# Changing a minibinder's side chains against a Bacteroidota aminotransferase

The binder covered a surface of helices and loops, where exposed nonpolar side chains lay among glutamates and basic residues. The target was a class I/II-fold, pyridoxal phosphate-dependent aminotransferase from Bacteroidota, and the binder was a 69-residue helical protein. All structures and outcomes here were computed, and remain plausible predictions that no experiment has checked.

Target sequence: MTTGPTTIAMMAAIEALEGDQTFIGLMVATYRRRRDLLLNKLKGLPLLKNNVPQGAFYVFPDCSAYFGKSCNNITIRSAEDLCVYLLEEAHVGTVPGEAFGEPNCFRISYATSDDKLTEGMDRIKKALDKLV

Starting binder: DPELEKEVEKVLQTAKNELEADKSKRASIFKTARHGLLDLFKKYGVKDLEIKMDIMDRMVNIFNEILLN

In silico complex, binder last:
Amino acid sequence: MTTGPTTIAMMAAIEALEGDQTFIGLMVATYRRRRDLLLNKLKGLPLLKNNVPQGAFYVFPDCSAYFGKSCNNITIRSAEDLCVYLLEEAHVGTVPGEAFGEPNCFRISYATSDDKLTEGMDRIKKALDKLV
Amino acid sequence: DPELEKEVEKVLQTAKNELEADKSKRASIFKTARHGLLDLFKKYGVKDLEIKMDIMDRMVNIFNEILLN
Repeated sequence: MTTGPTTIAMMAAIEALEGDQTFIGLMVATYRRRRDLLLNKLKGLPLLKNNVPQGAFYVFPDCSAYFGKSCNNITIRSAEDLCVYLLEEAHVGTVPGEAFGEPNCFRISYATSDDKLTEGMDRIKKALDKLV
Repeated sequence: DPELEKEVEKVLQTAKNELEADKSKRASIFKTARHGLLDLFKKYGVKDLEIKMDIMDRMVNIFNEILLN
């Protein structure tokens, strides 16, 4: 078990301790805000199918609508291809989902400041909008 | 498992050093690091999704700390 204590604490605090003003509650509110910021940014990317289980902190969208699309002679044929494309075009690292049994999905991290998360998602949108 | 952790850290430190030296190689560094970690999952029989997610997140966080700064 190495998902990190902040992820587990955030899930528990959101379910059981809504309104808690402790230091743990402030950390949970920060991670919830970042998750919500990320989900709001995903509204501008309708080809990404977001299926976030209730209480989960992951953003693990299905990106299969991009399969077959191209930019600059690069054709996306898999989640790995998409993650490599985002690394090249947006300078943002993401995790392809095949290692987790979800080959059509990829993982976007929210373990960074609000400003860097916003910048990363704006870069991702710009890069994904180039795929035709 | 301390032997797995030692090998994971070697893959991650190599990727970090290479990316700091030349960001233009980010795609090849990413592919090499990712495949190295997948090989370690097979070698040590790692099946736990939380362990796999944690290790892959560590790789990606190295990239994002360097590239989003």

The binder's second helix lay along the target helix bearing Glu80, Val84, Leu87 and Glu88. Its third helix crossed the target's His91 to Pro96 loop, reaching Phe100 and Arg107 at one end and Lys116 and Arg123 at the other. Each mutant was made from the best design so far and compared with it.

## Lys52Glu

Lys52Glu left predicted affinity about the same. Lys52, in the binder's third helix, had rested against the target's Phe100, whereas the shorter glutamate only grazed the ring. Neither that contact nor the positive charge seemed essential. The starting design was kept.

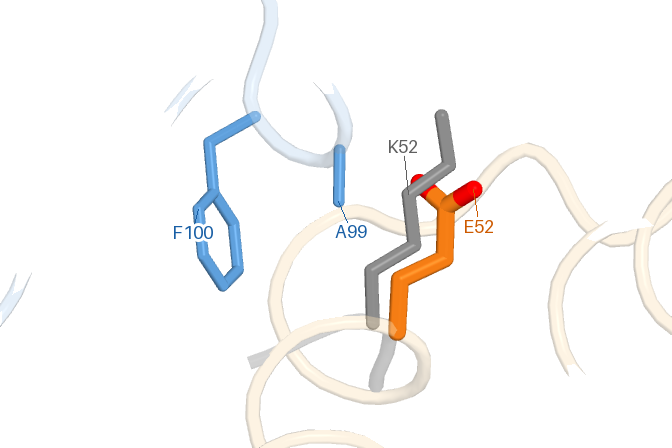
Lys52Glu near the target's Ala99 and Phe100, with the old side chain gray, the new one orange and target residues blue. In every panel, a dashed line is a polar contact in that particular model; some don't hold up in repeat predictions, and the text doesn't count them.

## Phe63Val+Leu67Tyr

With Phe63Val+Leu67Tyr, predicted affinity decreased sharply. Late in the third helix, Phe63 had packed on the target's Leu87, while Leu67 had touched the target's His91 and hydrogen-bonded through its backbone to Arg123. The mutant could not be placed reliably, so its contacts offered no explanation, and neither change could be singled out. Both were dropped.

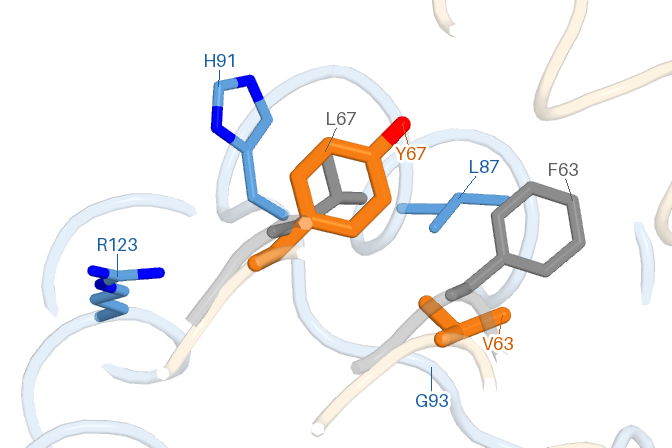
Phe63Val+Leu67Tyr with the target's Leu87, His91, Gly93 and Arg123.

## Leu49Met+Leu67His

The Leu49Met+Leu67His mutant was predicted to bind much worse. Met49, early in the third helix, lay against the target's Phe100 as leucine had, but the more polar His67 made no lasting target contact. The binder's Arg26 also lost its hydrogen bonds to the target's Leu87, Glu88 and His91. This suggested trouble around position 67, although the changes were not separated. Neither was kept.

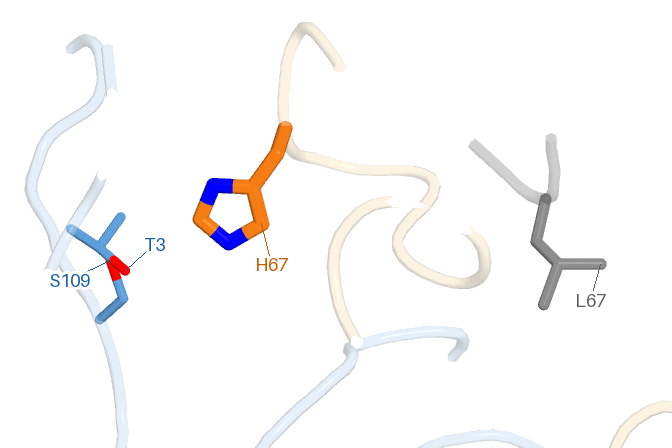
Leu67His with the target's Thr3 and Ser109, the old binder laid onto the new pose.

## Met56Ile

Met56Ile caused a large decrease in predicted affinity and was discarded. From the middle of the third helix, Met56 had packed against the target's Val95 and Phe100. No dependable pose emerged with isoleucine. Both residues are nonpolar, so shape was a plausible cause: methionine is long and flexible, while isoleucine branches close to the backbone.

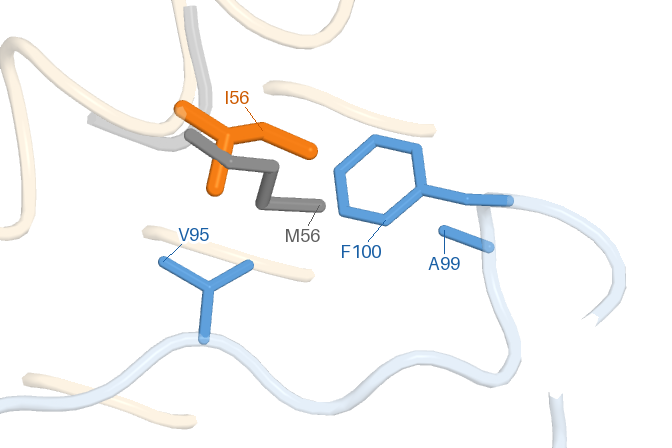
Met56Ile with the target's Val95, Ala99 and Phe100.

## Lys52Arg+Leu68Met

Predicted affinity increased with Lys52Arg+Leu68Met. Arg52 still lay on the target's Phe100 and added a hydrogen bond to the backbone of Ala99. At the end of the third helix, Leu68 had leaned on the target's Arg123; Met68 instead packed on Lys116 and formed a backbone hydrogen bond to it. The binder's Leu67 lost its own bond to Arg123. Longer reach may have helped at either position, but the credit could not be divided. This became the best design so far.

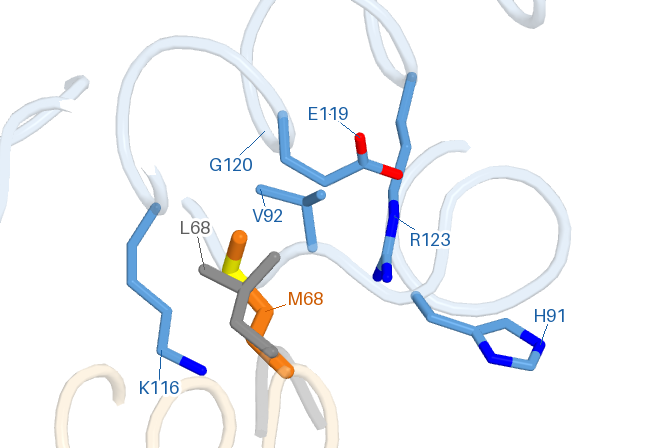
Leu68Met with the target's His91, Val92, Lys116, Glu119, Gly120 and Arg123.

## Leu67Tyr

On its own, Leu67Tyr was predicted to bind far worse. Tyrosine preserved leucine's contacts with the target's Leu87 and His91, and even restored the backbone bond to Arg123. However, the binder's Arg26 lost its packing on His91 and its bond to the Leu87 backbone. The bulky ring may have disturbed this shared corner, which would also fit the earlier mutants with a ring here. Leucine stayed.

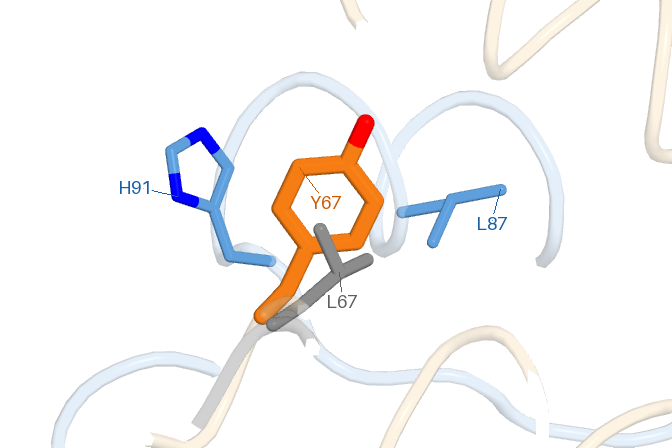
Leu67Tyr with the target's Leu87 and His91.

## Arg26His

Arg26His brought a steep decrease in predicted affinity. Arg26, early in the second helix, had formed a salt bridge with the target's Glu88, hydrogen-bonded to His91 and the backbone of Leu87 and Glu88, and packed against those residues. Histidine is shorter and usually uncharged, but with no trustworthy pose it was unclear whether lost bonds or an ill-fitting ring mattered. Arginine was retained.

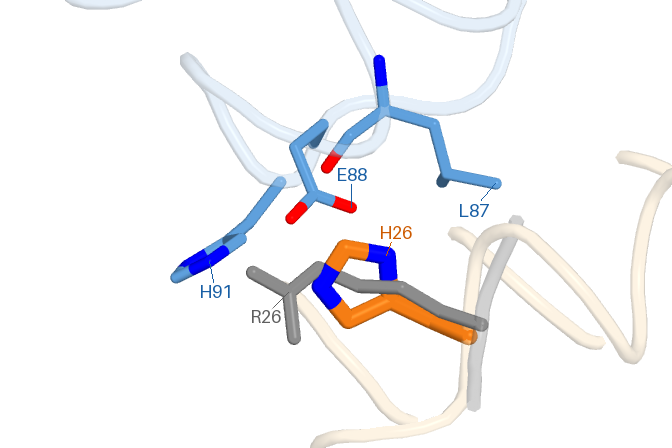
Arg26His with the target's Leu87, Glu88 and His91.

## Phe63Tyr

Predicted affinity decreased greatly with Phe63Tyr, which was rejected. The ring still met the target's Leu87, but nearby contacts disappeared: the binder's Arg26 no longer packed on Leu87, its Ala27 lost a backbone bond to Glu88, and its Asn64 stopped packing on Gly93. The added hydroxyl found no hydrogen-bond partner on the target and may have been hard to accommodate in this nonpolar spot.

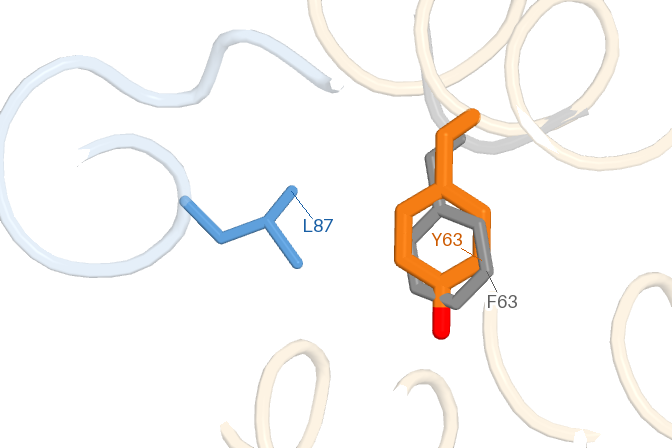
Phe63Tyr beside the target's Leu87.

## Arg52Glu+Met68Gln

Arg52Glu+Met68Gln was predicted to bind about as well as the best design so far. Glu52 kept contact with the target's Phe100 but lost the bond to Ala99, and Gln68 only brushed Lys116 and its surroundings. New packing by the binder's Leu38 and Phe41 on Phe100 may have compensated. The bonds gained with Arg52 and Met68 thus appeared dispensable, though both residues stayed.

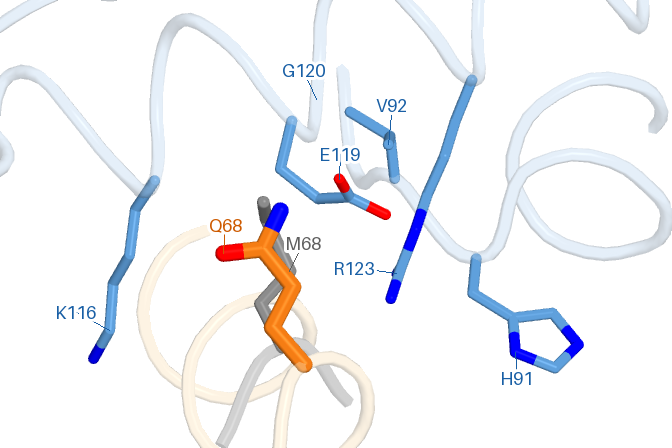
Met68Gln with the target's His91, Val92, Lys116, Glu119, Gly120 and Arg123.

## Arg34Phe

The Arg34Phe mutant was predicted to bind better. In the middle of the second helix, Arg34 had formed salt bridges with the target's Glu80 and Glu98 and packed on Glu80 and Pro96. Phenylalanine gave up the bridges, kept the packing and extended it to Ala99. The binder's His35 now hydrogen-bonded to Glu80, and its Met56 also reached Ala99. Covering the nonpolar proline and alanine was probably worth more than charge pairs that compete with water. This mutant became the best design so far.

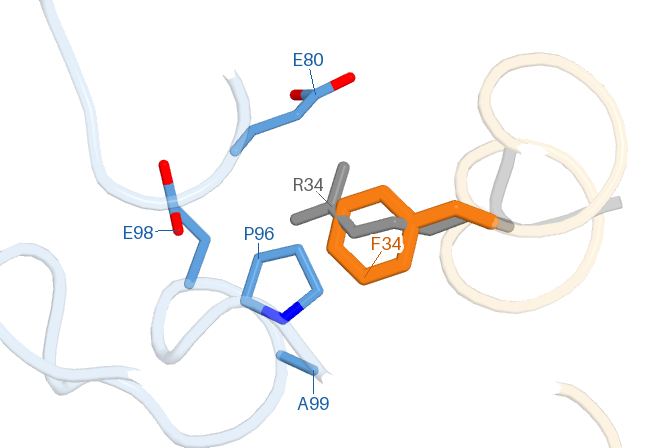
Arg34Phe with the target's Glu80, Pro96, Glu98 and Ala99.

## Phe34Tyr

Phe34Tyr made little difference to predicted affinity. Tyrosine covered the same target residues, Glu80, Pro96 and Ala99, and added a hydrogen bond to the Ala99 backbone, while the binder's Met68 lost its bond to Lys116. The ring seemed to be what counted, with the hydroxyl tolerated here, unlike at position 63. Phe34 remained.

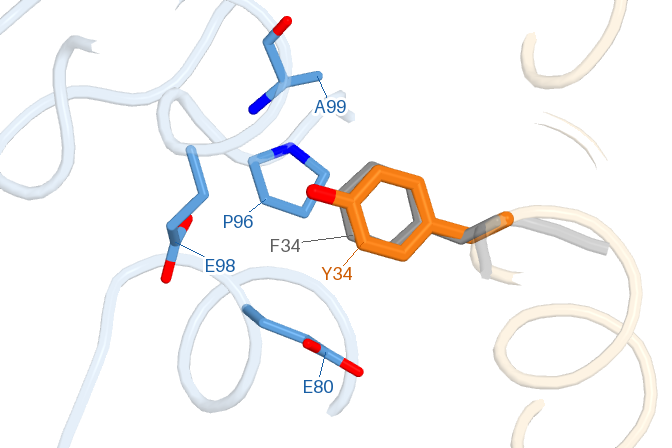
Phe34Tyr with the target's Glu80, Pro96, Glu98 and Ala99.

## Arg26Ser

Predicted affinity held roughly steady with Arg26Ser. Serine touched only the target's Leu87, giving up the Glu88 salt bridge and all of arginine's hydrogen bonds, and the binder's Ala27 lost its bond to Glu88 too. That elaborate network apparently contributed less than its appearance implied. Histidine's earlier effect was therefore more likely a matter of fit than of missing bonds. The change was not adopted.

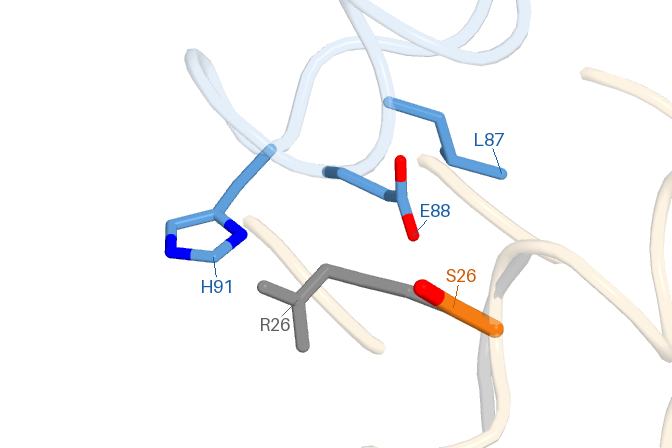
Arg26Ser with the target's Leu87, Glu88 and His91.

## Arg26Asn+Phe34Gln

Arg26Asn+Phe34Gln was predicted to bind far worse and was set aside. Like serine, Asn26 touched only the target's Leu87. Gln34 still reached the target's Glu80 and Pro96 but no longer packed on Ala99, and the binder's Leu67 lost contact with His91. Since serine had been tolerated, removal of the ring at 34 was a reasonable suspect, but asparagine could also have fitted poorly.

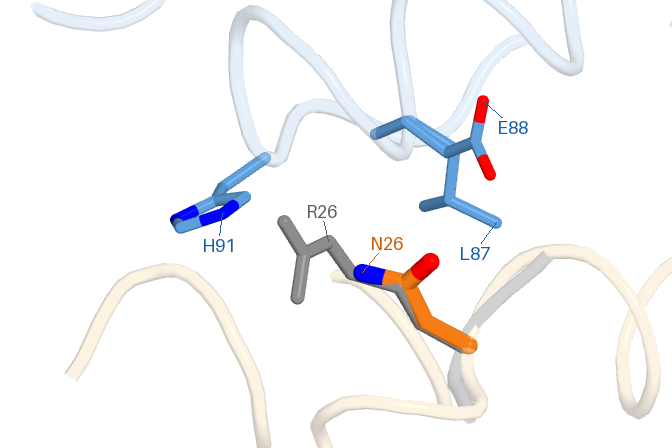
Arg26Asn with the target's Leu87, Glu88 and His91.

## Phe34Tyr+Leu67Val

Phe34Tyr+Leu67Val produced no clear shift in predicted affinity. Tyr34 again bonded to the target's Ala99 backbone. Val67 kept contact with the target's His91 but not Leu87, and the backbone bond from the binder's Met68 moved from Lys116 to Arg123. As Phe34Tyr alone had been neutral, position 67 appeared to accept a smaller aliphatic residue more readily than a ring. Neither change was carried forward.

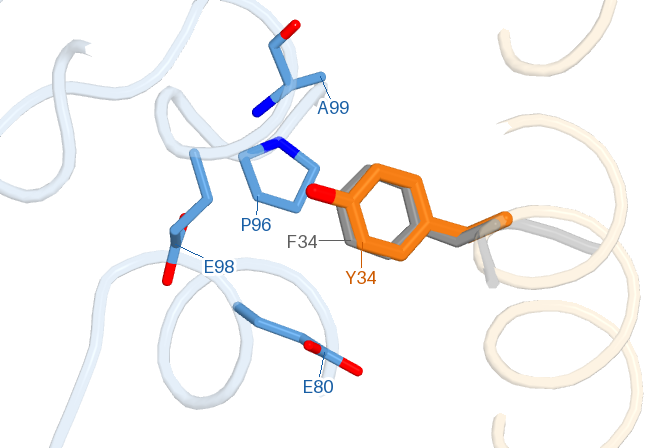
Phe34Tyr with the target's Glu80, Pro96, Glu98 and Ala99.

## Leu38Met

With Leu38Met, predicted affinity was essentially unchanged. This residue, a turn along the second helix from Phe34, packed on the target's Ala99 as either leucine or methionine. The extra length reached no new partner, so both presumably covered the small methyl group adequately. Leucine was kept.

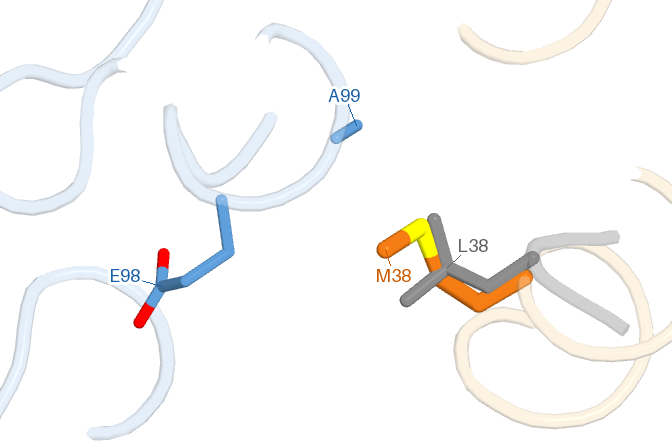
Leu38Met with the target's Glu98 and Ala99.

## Asn64Arg

Predicted affinity decreased with Asn64Arg. From the third helix, Asn64 had sat against the target's Gly93 and hydrogen-bonded to its backbone. Arginine lost both interactions and only skimmed the target's Ser109 and Thr112. Glycine leaves the backbone accessible, and a short amide probably suited that close approach better than a long, charged chain. Asparagine stayed.

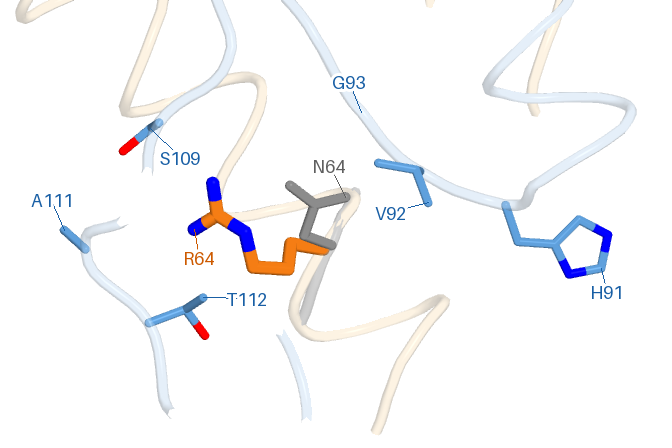
Asn64Arg with the target's His91, Val92, Gly93, Ser109, Ala111 and Thr112.

## Leu49Trp

The Leu49Trp mutant was predicted to bind about equally well. Leucine had touched only the target's Phe100, while tryptophan also reached its Phe60 and Glu102. Meanwhile the binder's Met56 lost contact with Phe100, so the larger ring may have traded one patch of packing for another. The change was not taken up.

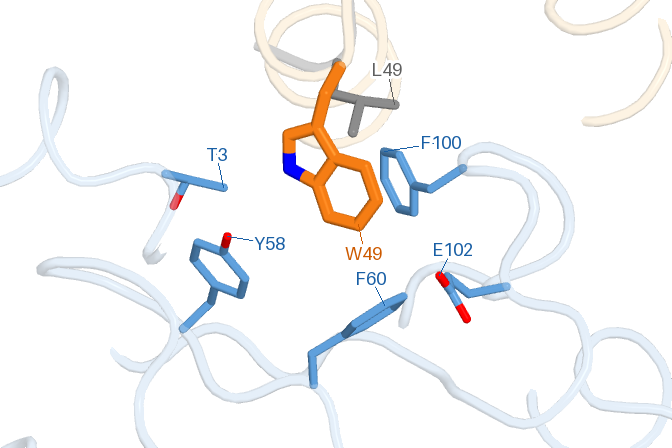
Leu49Trp with the target's Thr3, Tyr58, Phe60, Phe100 and Glu102.

## Arg34Phe+Lys52Arg+Leu68Met

The best design overall carried Arg34Phe+Lys52Arg+Leu68Met. It was predicted to bind far better than the starting design, and its interface was modelled with confidence.

Final binder: DPELEKEVEKVLQTAKNELEADKSKRASIFKTAFHGLLDLFKKYGVKDLEIRMDIMDRMVNIFNEILMN

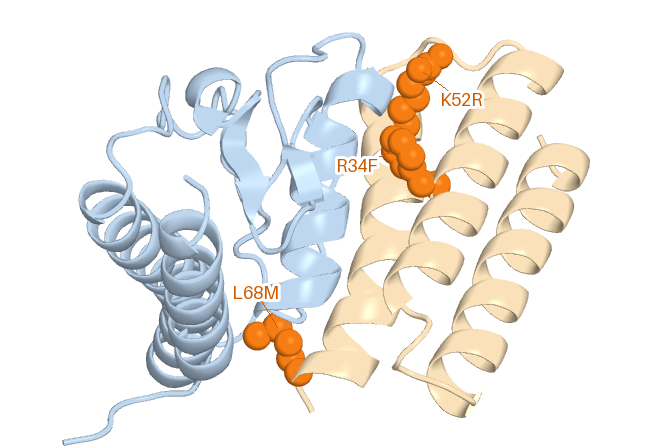
The whole final complex, with the target pale blue, the binder pale orange and the side chains that differ from the start as orange spheres.

## What this target wants from a binder

The predictions favored well-fitted nonpolar cover from the target's Leu87 to its Phe100. That meant an aromatic ring, phenylalanine or tyrosine, at binder position 34 over Pro96 and Ala99; flexible methionine at 56 against Val95 and Phe100; phenylalanine at 63 on Leu87; and leucine or valine at 67 beside His91. Among polar contacts, they favored asparagine at 64, bonded to the Gly93 backbone. Binder residues Phe30, Met53, Asp57 and Val60 also lined the interface but were never varied.

Other positions were more forgiving. Arg52 and Met68 increased predicted affinity as a pair, yet glutamate and glutamine could replace them together. Position 26 accepted serine, 38 methionine and 49 tryptophan, each without a predicted gain.

The changes to avoid, by these predictions, were histidine at 26, isoleucine at 56, tyrosine at 63 or 67, and arginine at 64. Histidine at 67, valine at 63, asparagine at 26 and glutamine at 34 were suspect, but appeared only in combinations. Overall, the models favored side chains of the right shape over extra salt bridges or hydrogen bonds.